Student: How does a small protein grip a site made of β-strands, where backbone groups need hydrogen-bond partners and greasy side chains need cover? The target is a C-type lysozyme inhibitor domain-containing protein from Phyllobacteriaceae.

Target sequence: MTVVASATTVAIKLPGKEKPQTTKATYTCPGRKMTVTYINTSANQFAVLDLGKTTVVTVSVISGSGARYVGQQYEWWTKGKEATFTDLMQNPQKPVTCTEAK

Starting binder, 91 residues: GVLLRVDGKDVQIAIEDNTFIVKFIYADSPKMLKRFSSFRENLLAMFRPKSPEQEALAERLRNPKTAREFIRVAKDVLRIIFGGEVEESDD

Predicted starting complex, target first:
């Protein structure tokens, strides 16, 4: 008998007291549209990528230009209306260029 | 709050009231480590080791022996990445 599905919850209390700010943006990428939900807290910024088959949470990391988010094997980079999506494990040198739609 | 799924039902993430919450659903078996692979790569991409001790932690994150070890190491890595207080609870 397969027994045991255990559950462990890890909660990290982030700095700051204000509620997170949530915004959505839609991007036109080659062959699809992608909706990204940005969640900003006082200390951390997240980008949630809806890839259709899966949803990926990315967290902002240091970037010399634009905003860079990393999650799972993926990188999401934005600057103005430009964005790139990269699979860092499969195609690290082939970013897919997306443009913010409105 | 926001509830997100990362590795199907096995790793769930929520962000509520300045709290980053990761819920792991697991059996303590070798197959479970493969189910955490997407989240592991996420943590490795975010983690910037700044000491020999943190480099050792990254290596343990790459090569955990059990699901419990992975979760323990992931907790330590998340604490370092976010600089926050960490609470752990089991169901």
């Amino acid at each position: 008998m397969t027994v045991v599905a255990s559950a462990t919850t890890v909660a990290i209390k982030l700095p700051g007291k204000e509620k997170p700010q949530t915004t959505k943006a839609t991007y036109t990428c080659p062959g699809r549209k992608m909706t990204v939900t940005y969640i900003n807290t006082s200390a951390n910024q997240f980008a949630v990528l809806d890839l259709g088959k899966t949803t990926v949470v990315t967290v902002s990391v240091i970037s010399g230009s634009g905003a860079r988010y990393v999650g799972q094997q993926y990188e999401w980079w934005t600057k103005g209306k430009e964005a790139t999506f990269t699979d860092l494990m499969q195609n690290p040198q082939k970013p897919v260029t997306c443009t913010e739609a409105k | 709050g926001v509830l997100l799924r990362v590795d199907g039902k096995d790793v769930q993430i929520a962000i509520e009231d300045n709290t980053f919450i990761v819920k792991f659903i697991y059996a303590d078996s070798p197959k479970m480590l493969k189910r955490f692979s997407s989240f592991r790569e996420n943590l490795l991409a975010m983690f910037r080791p700044k000491s020999p001790e943190q480099e050792a932690l990254a290596e343990r994150l790459r090569n955990p022996k059990t699901a419990r070890e992975f979760i323990r190491v992931a907790k330590d890595v998340l604490r370092i990445i976010f600089g926050g207080e960490v609470e752990e609870s089991d169901d």

Tutor: The starting minibinder pairs its third and fourth strands with the target's N-terminal stretch, while its helices cover nearby hydrophobic residues. All structures and effects here are computed predictions for the interface, not measurements. Mutations are always in the binder, and each variant is compared with the parent, the best design so far.

Student: Phe82, in the third helix, rests against target Ile12, Leu14, Asn44, Phe46 and Val59. With lysine in place of Phe82, would binding suffer?

Tutor: Yes, it is predicted to suffer, and no reliable pose emerges. Burying a charge in this largely hydrophobic pocket is probably costly.

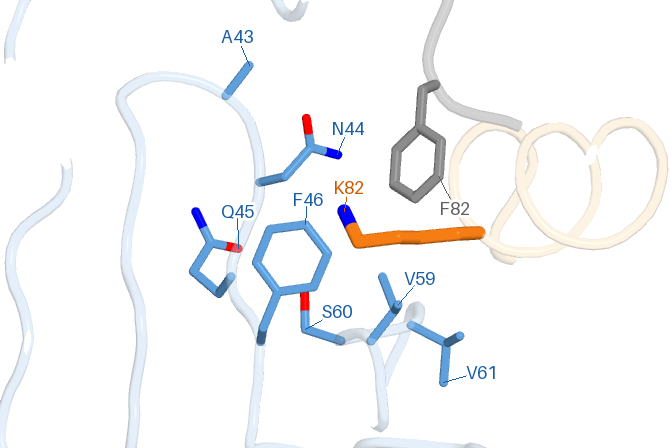
Lysine in place of Phe82 near target Asn44, Phe46 and Val59, with the old side chain gray, the new one orange and target residues blue. Dashes in these pictures mark polar contacts in a single prediction; a bond that most other predictions lack is treated as absent in the text.

Student: Suppose that same pocket gets leucine in place of Phe82. What happens?

Tutor: Predicted binding stays put, so the parent is unchanged. Leucine keeps target Ile12, Leu14 and Phe46 but no longer packs against Asn44 or Val59. The pocket seems to need hydrophobic bulk, though not necessarily a ring.

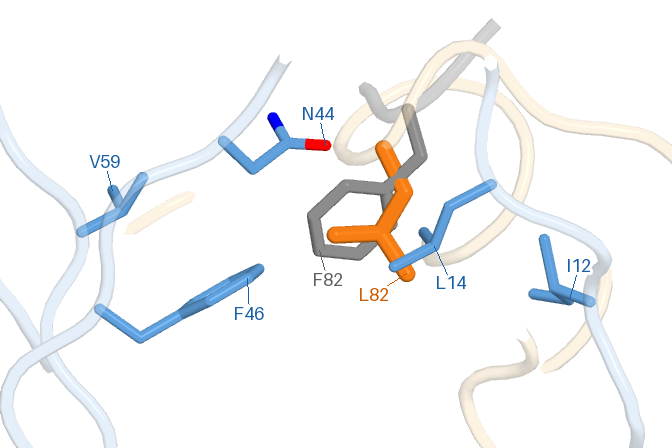
Leucine in place of Phe82, with target Ile12, Leu14, Asn44, Phe46 and Val59.

Student: Arg5 grazes target Thr55. Asn42, in the first helix, lies against target Gly71 and Gln72, making a backbone hydrogen bond with the latter. Do tyrosine in place of Arg5 and glutamine in place of Asn42 qualify as an improvement?

Tutor: They don't; predicted binding goes down. The pose is uncertain, and neither mutation can be singled out.

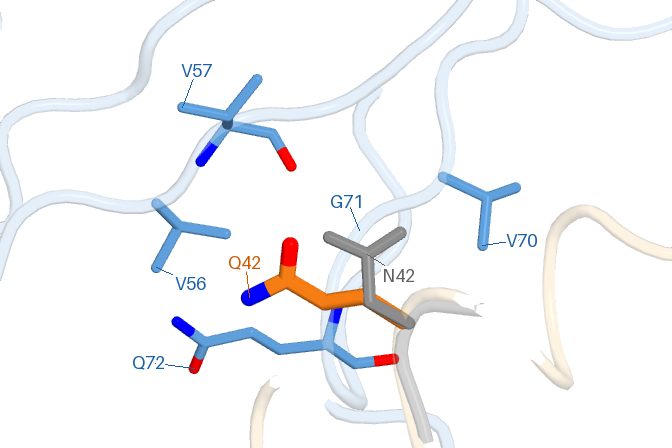
Glutamine in place of Asn42, near target Val70, Gly71 and Gln72.

Student: Take leucine in place of Ile21, asparagine in place of Phe24, isoleucine in place of Tyr26 and asparagine in place of Ser38. Phe24 covers target Val10, and Tyr26 touches target Ser6 and hydrogen-bonds to Thr8. Ile21 only brushes the target's strand, and Ser38 its Gln72. Where does this variant stand?

Tutor: Behind the parent in the prediction, with no dependable pose. Removing two aromatic side chains from the pairing strand may be responsible, but all four mutations came together.

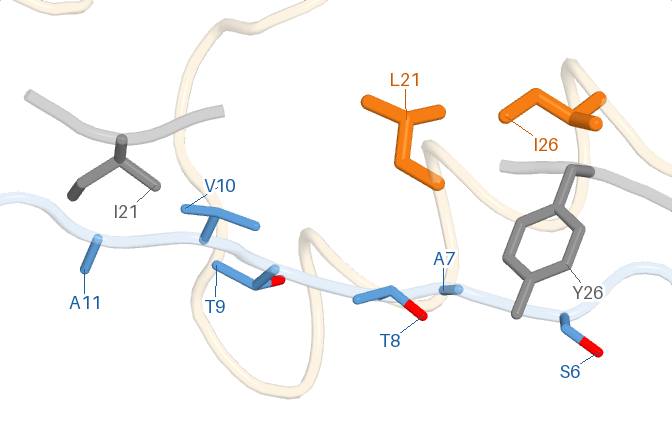
Isoleucine in place of Tyr26 and leucine in place of Ile21, along target Ser6 to Ala11.

Student: Now combine asparagine in place of Asp7, arginine in place of Lys23, glutamine in place of Asn42 and leucine in place of Phe82. Asp7 has no steady contact, Lys23 skims target Ala7 to Thr9, and the other two sit as before. Would binding suffer?

Tutor: No, it is predicted to improve, and this becomes the parent. Leu82 keeps its three hydrophobic partners, and its backbone hydrogen-bonds to target Asn44. Gln42 rests on target Gln72, while Asn7 and Arg23 make only glancing contact. No single mutation earns the credit, but glutamine at 42 can evidently be accommodated.

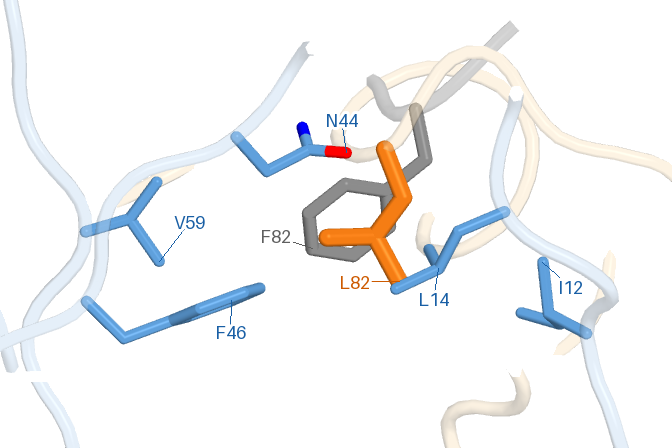
Leucine in place of Phe82, among target Ile12, Leu14, Asn44, Phe46 and Val59.

Student: Leu4 nestles against target Ile39 and Val48, Ser38 now hydrogen-bonds to target Gln72, and Ile21 and Arg79 hardly reach the target. What happens with tyrosine in place of Leu4, tryptophan in place of Ile21, aspartate in place of Ser38 and tryptophan in place of Arg79?

Tutor: Predicted binding decreases, and the binder cannot be placed with confidence. Three larger aromatic residues could crowd the interface or strain the fold, though the cause isn't isolated.

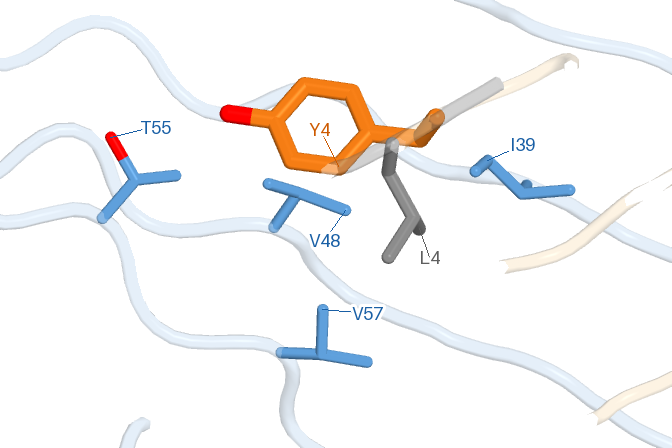
Tyrosine in place of Leu4, with target Ile39, Val48, Thr55 and Val57.

Student: Arg48 just reaches target Ile62, and Leu78, in the third helix, covers target Ile12. Would tyrosine in place of Arg48 with asparagine in place of Leu78 make the cut?

Tutor: No; computed binding goes down, again without a trustworthy pose. A polar amide makes poor cover for isoleucine, so Asn78 is a plausible culprit, but Tyr48 may contribute.

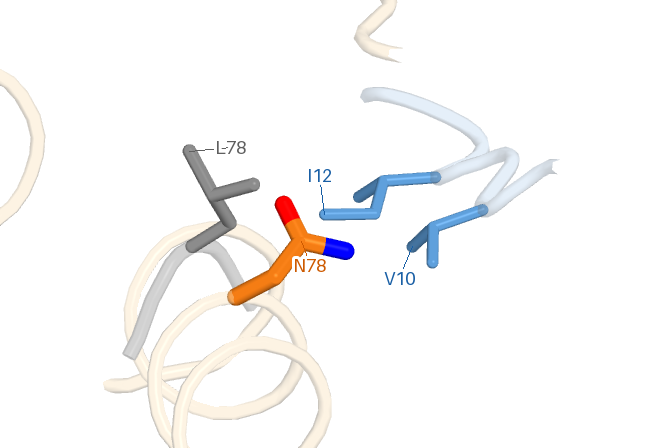
Asparagine in place of Leu78, near target Val10 and Ile12.

Student: Consider asparagine in place of Val6, leucine in place of Glu41, valine in place of Glu88 and threonine in place of Ser89. Val6 touches target Val57, and Glu41 has no steady partner. Glu88 grazes target Thr9, whose backbone pairs with Ser89. How does this compare with the parent?

Tutor: Far ahead in predicted binding, so all four are carried forward. Asn6 lies against target Thr55 and Val56 and hydrogen-bonds to the backbone of Val57. Leu41 brushes target Gln73, Leu88 and Met89. Val88 lightly touches the target's strand, and Thr89 keeps the pairing. Valine and threonine both favor strands and may steady the binder's fourth, but the credit is shared.

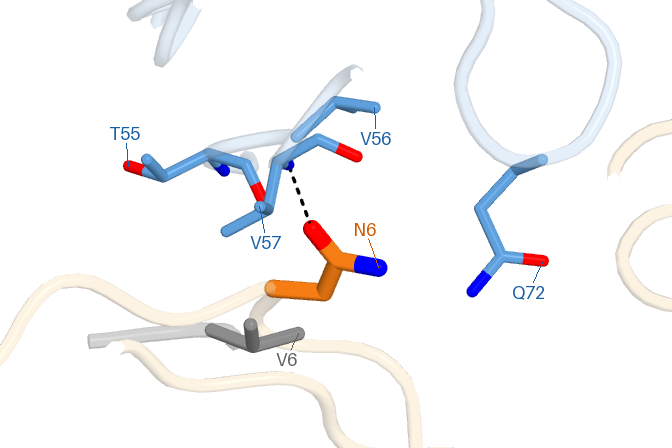
Asparagine in place of Val6, with target Thr55, Val56, Val57 and Gln72.

Student: Gln42 now lies along target Val70, Gly71 and Gln72, hydrogen-bonding to the backbone of Val70 and Gln72. Would valine in place of Gln42 hurt binding?

Tutor: Yes, badly, in the prediction. Valine still touches target Gly71 and Gln72, but both hydrogen bonds vanish, and neighboring binder residues lose contacts too. This spot appears to reward an amide long enough to reach the target's backbone.

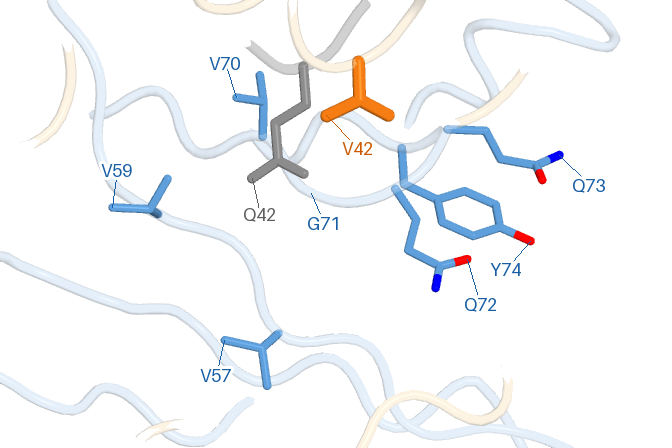
Valine in place of Gln42, with target Val70, Gly71 and Gln72.

Student: Glu87, in the fourth strand, pairs through its backbone with target Ala11. What does glutamine in place of Glu87 do?

Tutor: Predicted binding increases, giving a new parent. The pairing is unchanged, so the contacts don't explain it. Perhaps a neutral side chain is easier to shield from water, even with target Lys13 nearby.

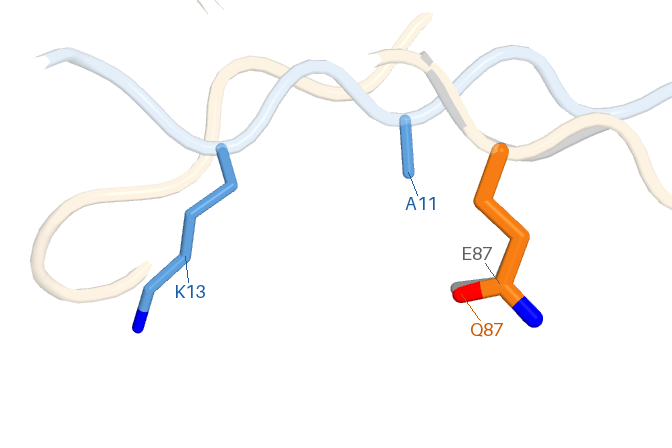
Glutamine in place of Glu87, beside target Ala11 and Lys13.

Student: Met46, in the first helix, spans target Val59, Val61 and Val70. Gly84 sits in a loop skirting target Ile12 to Pro15. Is valine in place of Met46 with methionine in place of Gly84 worth keeping?

Tutor: It isn't; predicted binding falls sharply, and no clear pose remains. Valine may be too short to span that patch, or the loop may need glycine's small size and flexibility.

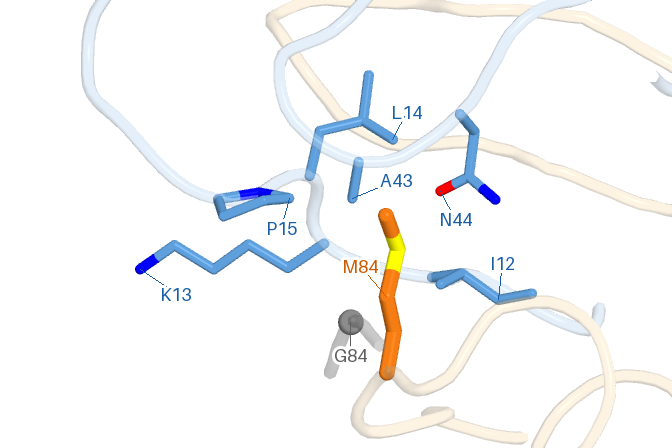
Methionine in place of Gly84, near target Ile12, Lys13, Leu14 and Pro15.

Student: Asn7 rests on target Thr54, and Gln87 pairs with target Ala11. Where do aspartate in place of Asn7 and isoleucine in place of Gln87 leave us?

Tutor: Ahead in the prediction, and both join the parent. Ile87 keeps the pairing and adds contact with target Lys13, plausibly along its hydrocarbon stem. Asp7 only grazes target Thr54. This variant alone cannot divide the gain between them.

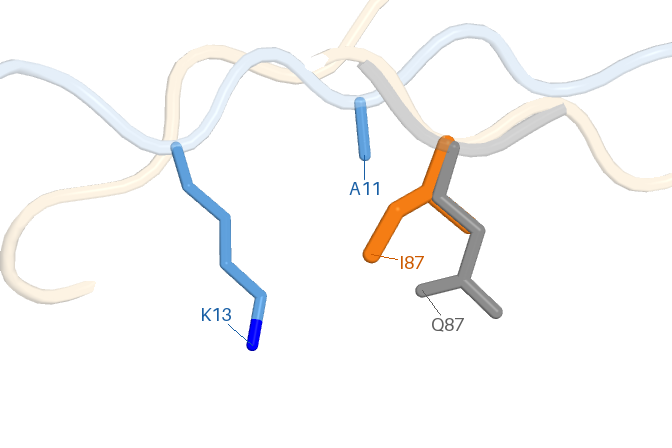
Isoleucine in place of Gln87, beside target Ala11 and Lys13.

Student: Arg68, in the third helix, has only a faint contact with target Ser6. Would binding suffer with leucine in place of Arg68?

Tutor: Yes, it is expected to. Leucine finds no steady partner, and binder Ile87 loses its contact with target Lys13. The effect may be indirect, as the local contacts explain little.

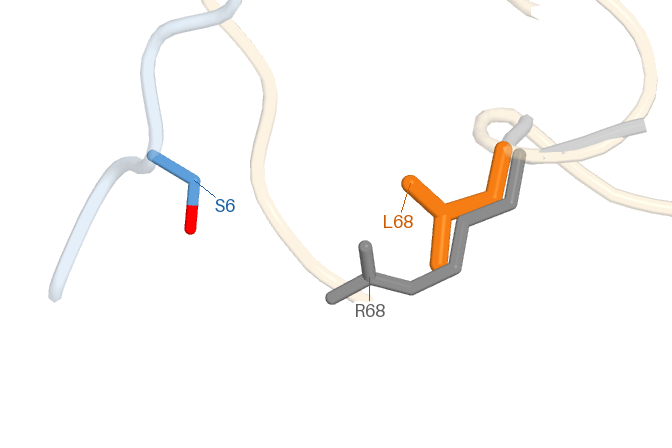
Leucine in place of Arg68, near target Ser6.

Student: Asn6 now touches target Gln72, and Arg23 skims target Ala7 to Thr9. Gln42 has its two hydrogen bonds, and Thr89 pairs with target Thr9. What follows from isoleucine in place of Asn6, lysine in place of Arg23, asparagine in place of Gln42 and serine in place of Thr89?

Tutor: Predicted binding drops steeply. Ile6 meets target Thr55 and Val57, and Lys23 meets target Ala7, but Ser89 loses its pairing and the shorter Asn42 makes neither hydrogen bond. That echoes valine at 42, although the other mutations may share the blame.

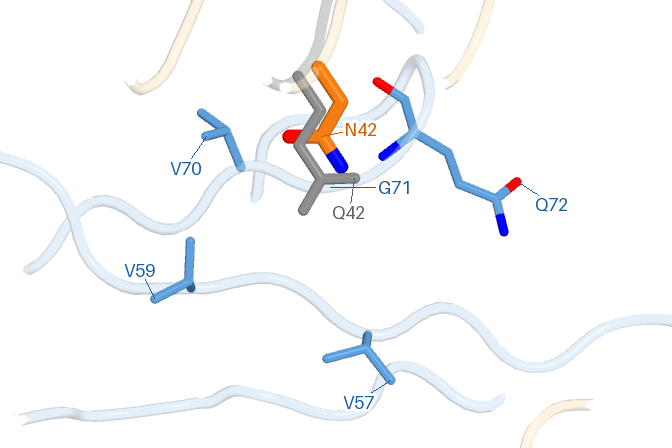
Asparagine in place of Gln42, with target Val70, Gly71 and Gln72.

Student: Asp7, in a loop, is only lightly in touch with target Thr54. Does asparagine in place of Asp7, on its own, count as a gain?

Tutor: It doesn't; predicted binding is far weaker. Asparagine sits more closely against target Thr54, yet elsewhere binder Asn18 and Ser38 lose hydrogen bonds and Phe20 loses target Val59. Aspartate's charge may suit nearby target Lys53, though no salt bridge is seen. The earlier variant that introduced Asn7 may have improved despite it.

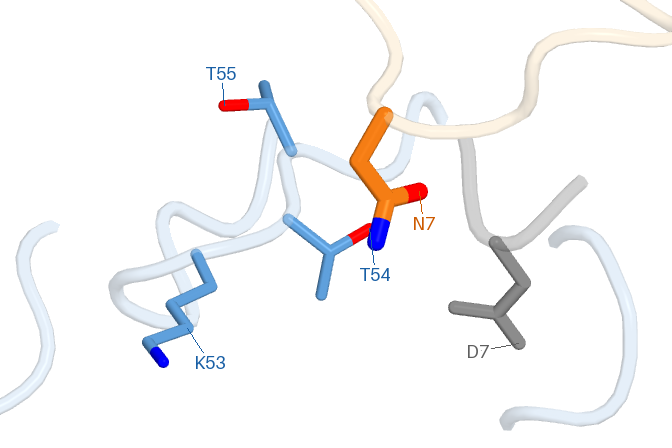
Asparagine in place of Asp7, near target Lys53, Thr54 and Thr55.

Student: Ile13, in the second strand, leans on target Val57. How does glutamine in place of Ile13 compare with the parent?

Tutor: Far behind in predicted binding, with no convincing pose. A polar side chain probably disrupts this hydrophobic contact, and may unsettle the binder's own sheet.

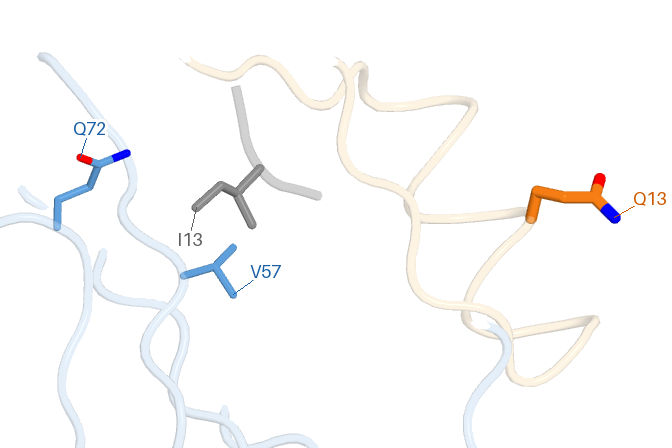
Glutamine in place of Ile13, near target Val57 and Gln72.

Student: Which design comes out best overall?

Tutor: The parent that gained Asp7 and Ile87, which has a confidently modelled interface and is predicted to bind far better than the start. It differs from the start at Asn6, Arg23, Leu41, Gln42, Leu82, Ile87, Val88 and Thr89.

Its sequence: GVLLRNDGKDVQIAIEDNTFIVRFIYADSPKMLKRFSSFRLQLLAMFRPKSPEQEALAERLRNPKTAREFIRVAKDVLRIILGGEVIVTDD

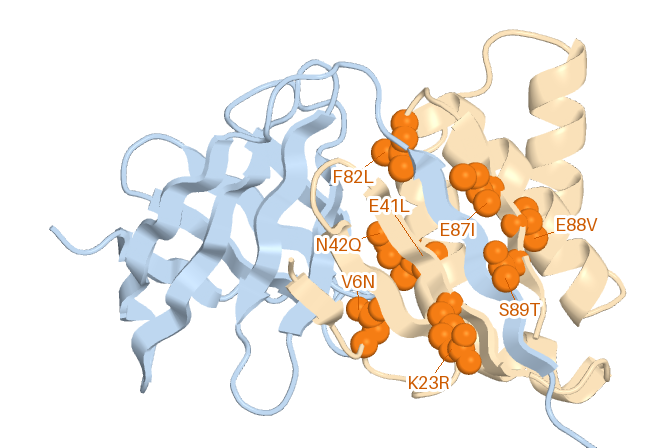
The final complex, with the target pale blue, the binder pale orange and side chains that differ from the start as orange spheres.

Student: So what does this target want from a binder?

Tutor: The predictions favor backbone pairing along target Ser6 to Leu14, supplied by binder residues 18 to 26 and 85 to 91, with hydrophobic cover around it. Binder position 82 takes leucine or phenylalanine against target Ile12, Leu14 and Phe46, and Ile13 covers target Val57. Phe24, Tyr26, Met46 and Leu78 also carry the interface, though they were only changed alongside other residues.

Among polar positions, the predictions favor glutamine at binder 42, reaching the backbone of target Val70 and Gln72, along with aspartate at 7 and arginine at 68. Position 87 does better uncharged, and the best design has isoleucine there. They disfavor charged or polar side chains at the hydrophobic contacts, a shorter side chain at 42, and assuming that a residue is dispensable because it scarcely meets the target.